Designing a minibinder against HypA

A tyrosine on a helix, next to the edge of a β-sheet, is the most distinctive residue of this site on HypA, a bacterial hydrogenase maturation factor. The structures and binding outcomes below all came from prediction, and none was measured.

Target sequence: MHEGSIARNIIDYVQKVAEENHINTVKKIVVKLGKLHAVVPDALLFFFDIMKKEEKIVEDAVLHLEEEEIVVRCKKCRNEFSVDDRYFVCPACGSPDTEIIKGGDILIVSVEGE

Starting binder, 63 residues: QKIKIKKNDDYIYIYIYDDKLKKYIWLVIDDKGNFVALIDEDGKILKTNGKPKSFIFMLKKKI

In the starting model, binder residues 55 to 63 ran antiparallel to the target strand spanning Asp105 to Glu114, joined to it by backbone hydrogen bonds. Some of their side chains reached the target's helical residues, including Tyr13, Val17 and Asn21, and a binder loop around Gly43 also met that helix. Each variant was made from the best design so far, called the template, and compared with it. All edits were to the binder.

Variant 1. The sequence containing N8S and F55L was predicted to bind the target much more tightly. Binder Asn8, in a loop, had only grazed target Glu112, and serine made no steady contact. On the pairing strand, Leu55 kept the backbone hydrogen bond that Phe55 had made with target Gly113. These small differences did not explain so large a gain, and neither edit could be credited alone. Both were carried into the new template.

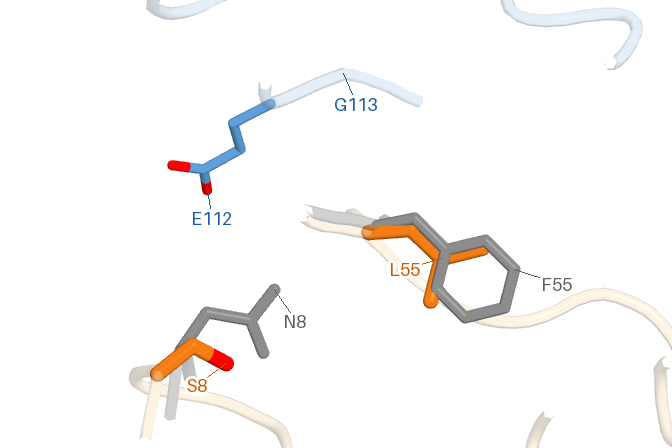
F55L and N8S near target Glu112 and Gly113, with old side chains in gray, new ones in orange and target residues in blue. In every panel, a dashed line is a polar contact in that particular model; the text follows the consensus of the predictions, so the two can differ.

Variant 2. The predicted verdict on G43D and S54T was sharply reduced binding, with no reliable placement on the target. In the template, the backbone of loop residue Gly43 hydrogen-bonded to target Asn21, while Ser54, just before the pairing strand, bonded to target Glu112 and the backbone of Gly113. Aspartate added charge and restricted the loop, and threonine put a methyl beside the hydroxyl. Either might have disturbed these bonds. The template stayed.

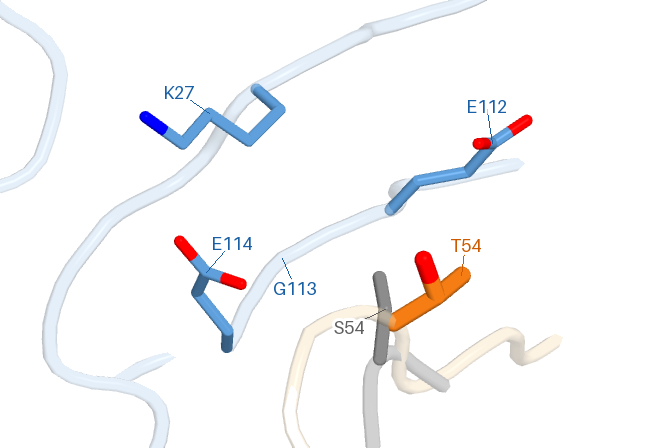
S54T with target Lys27, Glu112, Gly113 and Glu114.

Variant 3. Per the model, S54V and K62E probably impaired recognition of the target severely, and both were discarded. No dependable complex emerged. Valine lacked the hydroxyl that Ser54 could offer to target Glu112 and Gly113. In the binder's tail, Lys62 had lain against target Leu107 and formed a salt bridge with Asp105, so glutamate would have replaced an attraction with a repulsion. Both were plausible causes.

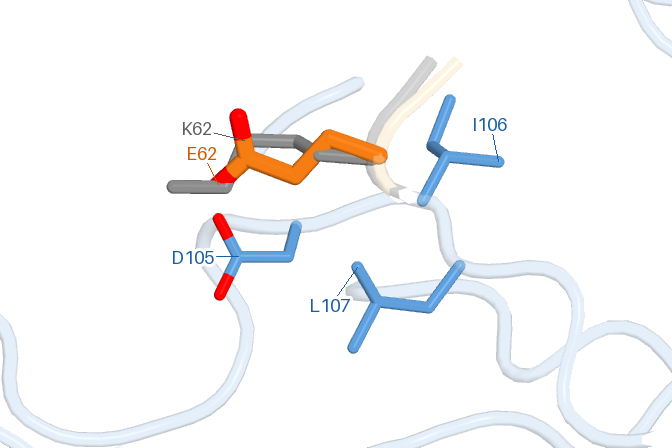
K62E with target Asp105, Ile106 and Leu107.

Variant 4. The pair D42L and G43M fell far short of the template in predicted binding and was set aside. Binder Asp42 had only brushed target Tyr13, while Gly43 supplied the backbone bond to target Asn21. Two bulky hydrophobic side chains may have crowded or reshaped this loop, but the model could not settle on a binding position, so their contacts were unknown.

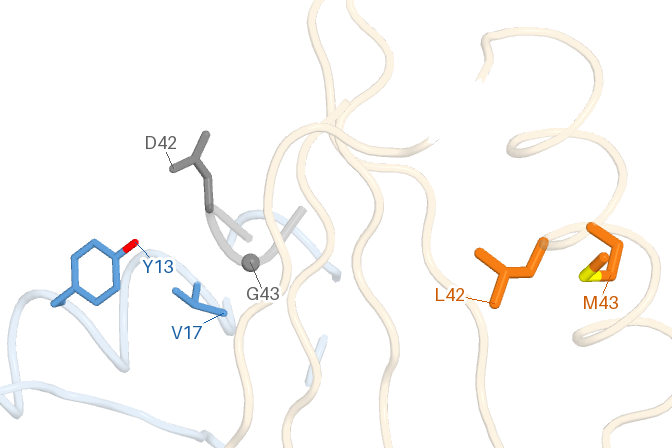
G43M and D42L, laid onto the template's pose, with target Tyr13 and Val17.

Variant 5. The D42G and S54G variant was one to drop, with plainly worse predicted binding. Gly42 made only faint contact with target Tyr13 and Val17, little different from the aspartate. Gly54 lost the serine's hydrogen bonds and merely skimmed target residues 112 to 114. The missing bonds offered a likely reason, although two new glycines could also have made the loops too flexible.

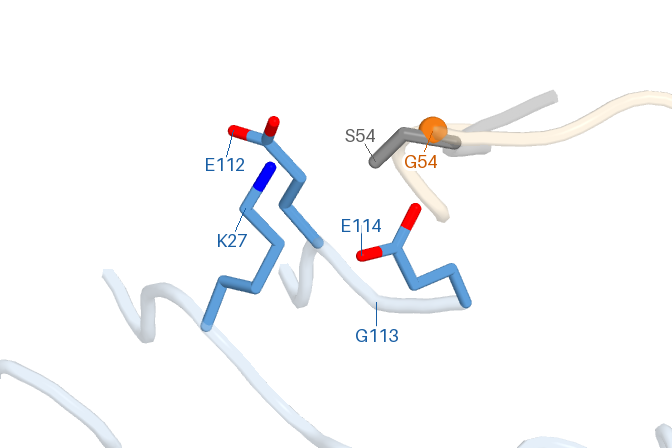
S54G with target Lys27, Glu112, Gly113 and Glu114.

Variant 6. The sequence containing I56A and F57L was predicted to bind far more loosely and was not kept. Both edits lay in the pairing strand. Ala56 still touched target Glu112, as isoleucine had. Leu57 kept the backbone bond to target Val111 and the packing against Asn21 and Ile23, but lost phenylalanine's contact with Val17. Binder Ser54 also lost its bond to target Gly113, and binder Asp10 came near the like-charged target Glu112. Since alanine favors strands much less than isoleucine does, the pairing may have loosened.

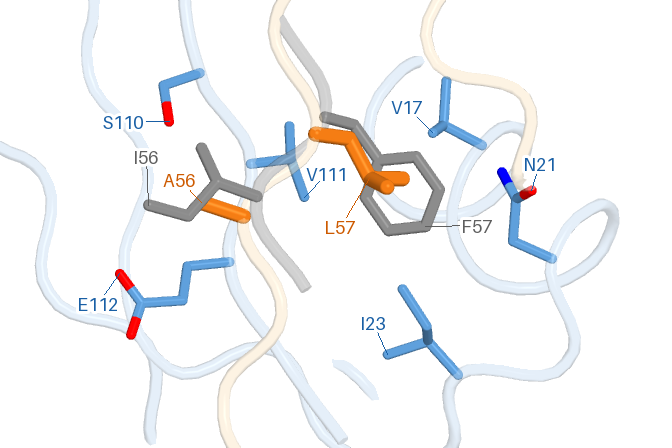
F57L and I56A with target Val17, Asn21, Ile23 and residues 110 to 112.

Variant 7. For K44A and I45Q, the computed verdict was greatly reduced binding, and the template stood. The binder had no convincing docked position. Loop residue Lys44 had hardly reached target Asn21, whereas Ile45 both rested against it and hydrogen-bonded to it through the backbone. Putting a flexible, polar glutamine in place of that hydrophobic support was the likelier problem, though the alanine could have contributed.

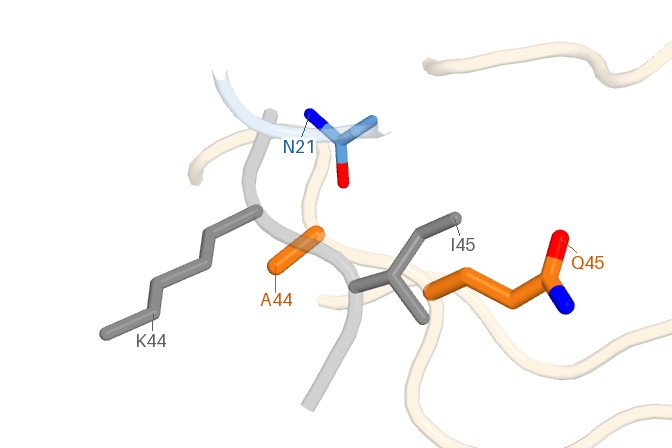
I45Q and K44A with target Asn21.

Variant 8. According to the model, I56M and F57Y probably hurt recognition badly, so neither went forward. Met56 still lay against target Glu112. Tyr57 kept the target contacts at Asn21, Ile23 and Val111 but lost Val17, and binder Ser54 lost its bond to target Glu112. The added hydroxyl may have suited this largely hydrophobic patch poorly, or unbranched methionine may have supported the strand less well.

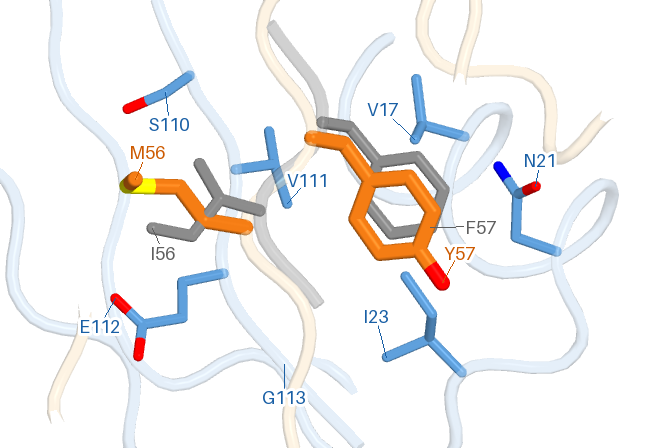
F57Y and I56M with target Val17, Asn21, Ile23 and residues 110 to 113.

Variant 9. The pair M58F and L59I plainly outperformed the template in predicted binding. Met58 had only grazed target Val109 and Ser110, whereas Phe58 settled against Ser110. Just past the binder's strand, Ile59 kept leucine's backbone bond to target Val109 and its contact with Ile108, while trading packing on Val111 for packing on Tyr13 and Val109. Binder Lys60 gained contact with target Leu107, and binder Ile63 lost target Ile10. Both new residues favor extended backbones, and Ile59 linked the target's helix and strand, which may explain the gain. This became the template.

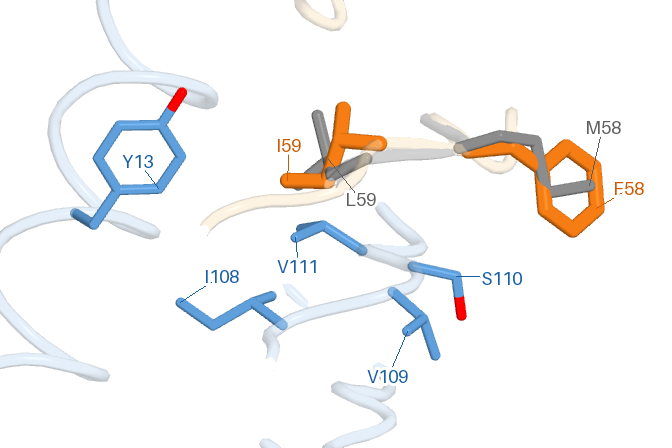
L59I and M58F with target Tyr13 and residues 108 to 111.

Variant 10. The G43D and I56K variant was a drop, predicted to bind much worse. Asp43 preserved the backbone bond to target Asn21, showing that glycine was not essential for that bond. Lys56 touched target Ser110 as well as Glu112, but formed no salt bridge. Binder Phe58 and Lys60 lost their packing on target Ser110 and Leu107, and binder Asp10 approached target Glu112. A positive charge beside the glutamate apparently could not offset a poorer fit along the strand.

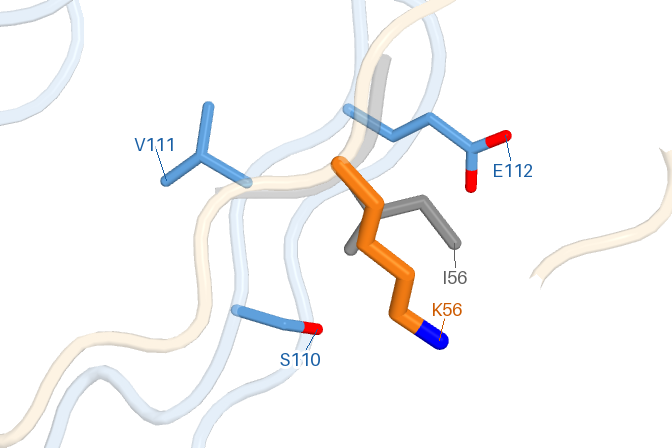
I56K with target Ser110, Val111 and Glu112.

Variant 11. The sequence containing I16L and I56T was predicted to bind about as tightly as the template, which was retained. Position 16, in the binder's second strand, made no steady target contact with either residue. Thr56 only brushed target residues 110 to 112, giving up isoleucine's packing on Glu112 at no evident cost. Threonine and isoleucine both branch at the β-carbon, which suggested that strand shape mattered more here than that contact.

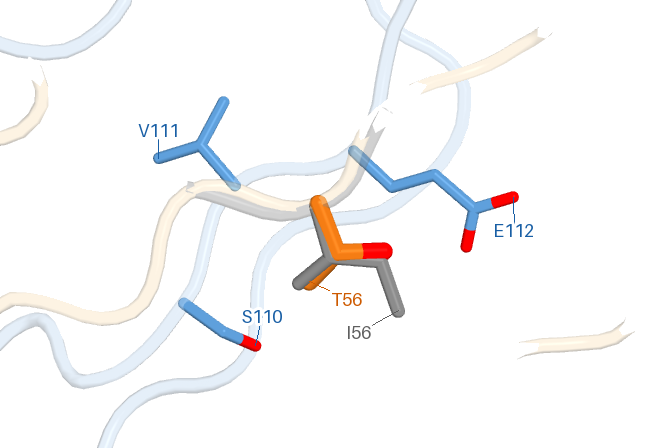
I56T with target Ser110, Val111 and Glu112.

Variant 12. The modelled verdict on D9G and I59L was plainly reduced binding, leaving the template in place. Binder loop position 9 had no steady target contact before or after. Restoring Leu59 brought back packing on target Val111 but gave up packing on Tyr13 and Val109. Binder Lys60 lost target Leu107, and Ile63 regained target Ile10. This reversal of the contacts from variant 9 supported isoleucine at 59, although the glycine might have carried its own cost.

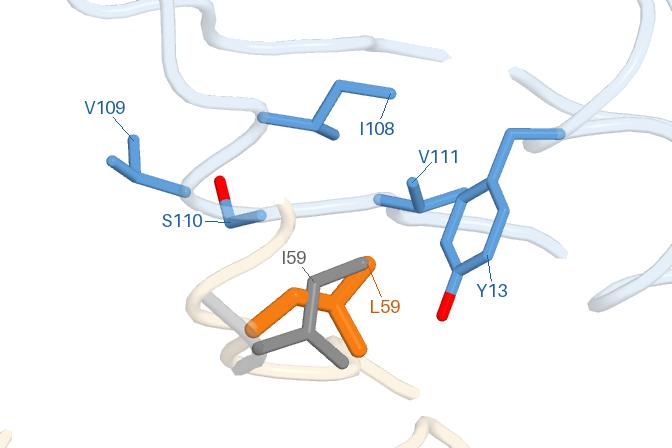
I59L with target Tyr13 and residues 108 to 111.

Variant 13. Per the model, I56A and I59P probably impaired recognition heavily, and they were rejected. Ala56 still touched target Glu112. Pro59 retained only target Tyr13, losing Ile108 and Val109 along with the backbone bond, and binder Lys60 came away from target Leu107. Proline has no amide hydrogen to donate and fits poorly into paired strands, so it likely broke the pairing, perhaps helped by the alanine.

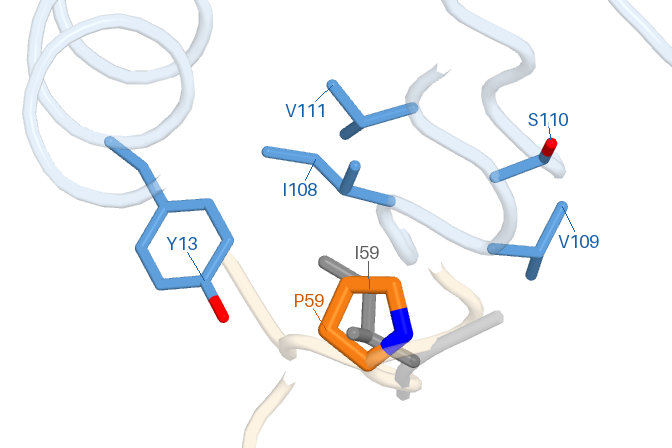
I59P with target Tyr13 and residues 108 to 111.

Variant 14. The pair I59W and K61L greatly underperformed the template in predicted binding and was abandoned. No trustworthy pose was found. Binder Ile59 and Lys61 had both packed against target Tyr13 and Ile108, while bonding through their backbones to Val109 and Ile108, respectively. Tryptophan may have been too large for the space between helix and strand, and branched leucine may have fitted less well than lysine's slender chain.

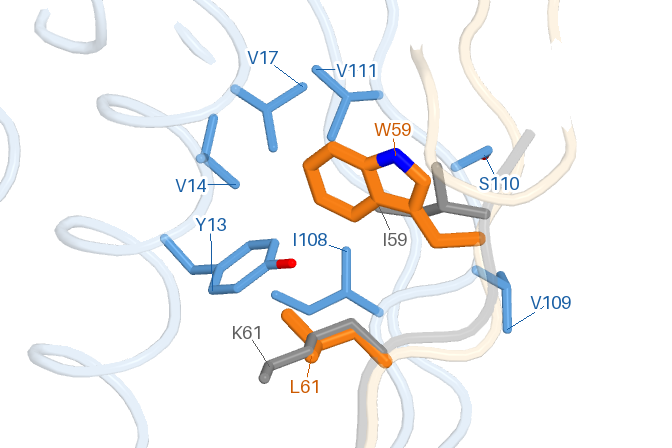
I59W and K61L with target Tyr13, Val14, Val17 and residues 108 to 111.

Variant 15. The K44N and I45L variant was another to drop, as its predicted binding was plainly worse. Asn44 made only glancing contact with target Glu20 and Asn21, much as lysine had with Asn21. Leu45 kept both the packing and the backbone bond to Asn21, but binder Phe57 lost target Val17. The loop may have shifted subtly, though its own contacts offered little explanation.

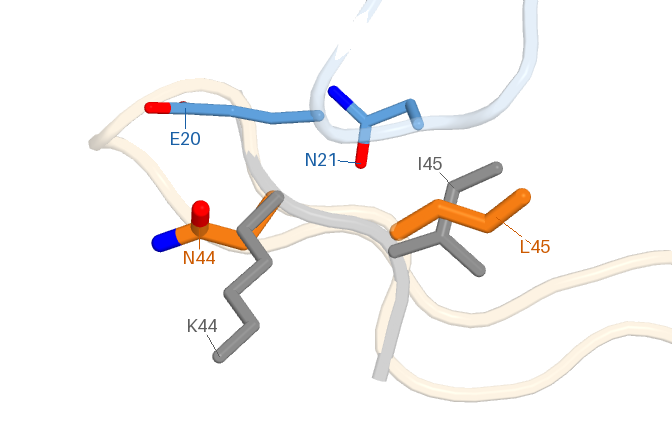
I45L and K44N with target Glu20 and Asn21.

Variant 16. The sequence containing I56Y and K61N was expected to bind far more loosely and was not carried forward. Tyr56 kept the packing on target Glu112 and added a hydrogen bond to it. Asn61 held on to target Tyr13 and the backbone bond with Ile108, but no longer packed against Ile108. Binder Phe57, Ile59 and Lys60 lost packing on target Val17, Val109 and Leu107, respectively, while Ile63 gained target Ile10. The new bond seemed a poor trade for so much hydrophobic contact.

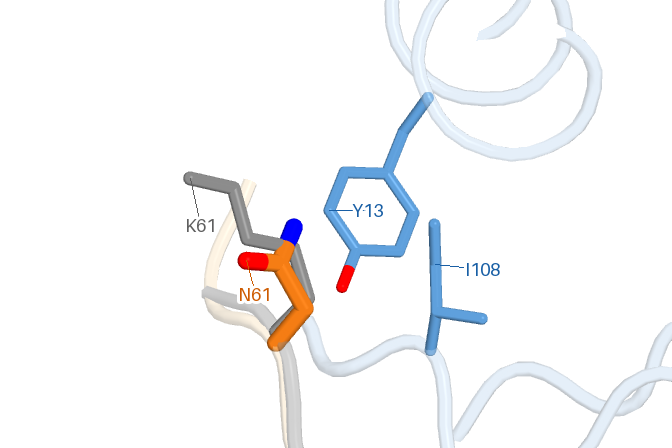
K61N with target Tyr13 and Ile108.

Variant 17. The predicted verdict on F57L and I63V was essentially unchanged binding, so the template stayed. Leu57 again lost target Val17 while keeping Asn21, Ile23 and the bond to Val111. At the binder's C-terminus, Val63 kept its contacts with target Ile106 and Ile108 and exchanged Asn9 for Ile6 and Ile10. Either the valine compensated or losing Val17 cost little, in which case I56A was the likelier culprit in variant 6.

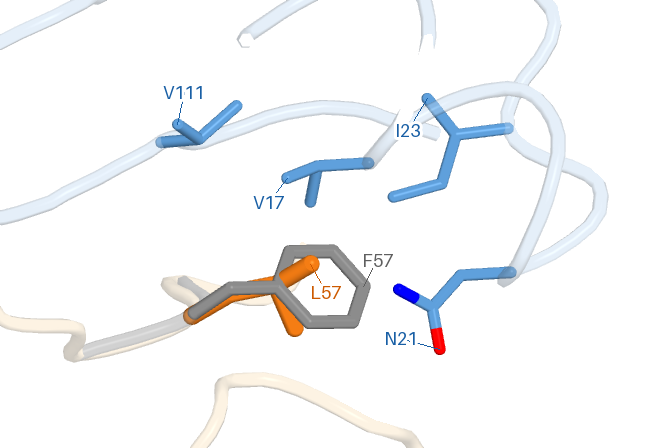
F57L with target Val17, Asn21, Ile23 and Val111.

The best design was variant 9, carrying N8S, F55L, M58F and L59I. It had a confidently modelled interface and far better predicted binding than the starting binder.

Final sequence: QKIKIKKSDDYIYIYIYDDKLKKYIWLVIDDKGNFVALIDEDGKILKTNGKPKSLIFFIKKKI

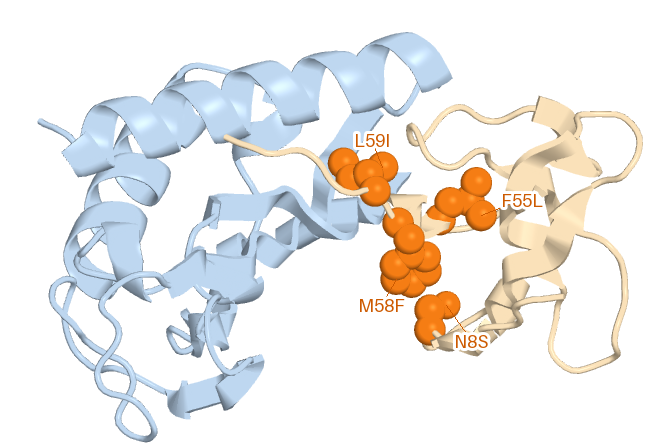
The final complex, with the target in pale blue, the binder in pale orange and side chains that differ from the start as orange spheres.

Because the edits came in pairs, the preferences at single positions remained inferences. Overall, the predictions favored an extended binder segment whose backbone at 55, 57, 59, 61 and 63 paired with target Gly113, Val111, Val109, Ile108 and Ile106. Toward the target's helix, they favored phenylalanine or possibly leucine at 57, isoleucine at 59 against Tyr13, lysine's long chain at 61, and isoleucine or valine at 63. Along the rest of the segment, they favored leucine at 55, a β-branched residue at 56, phenylalanine at 58 over target Ser110, and a positive charge at 62 facing target Asp105.

In the loops, the predictions favored keeping Gly43 and Ile45 beside target Asn21, and Ser54 just ahead of the strand. They argued against proline or tryptophan at 59, a negative charge at 62, bulk or charge at 43, and gaining a polar contact at the expense of packing along the target's strand.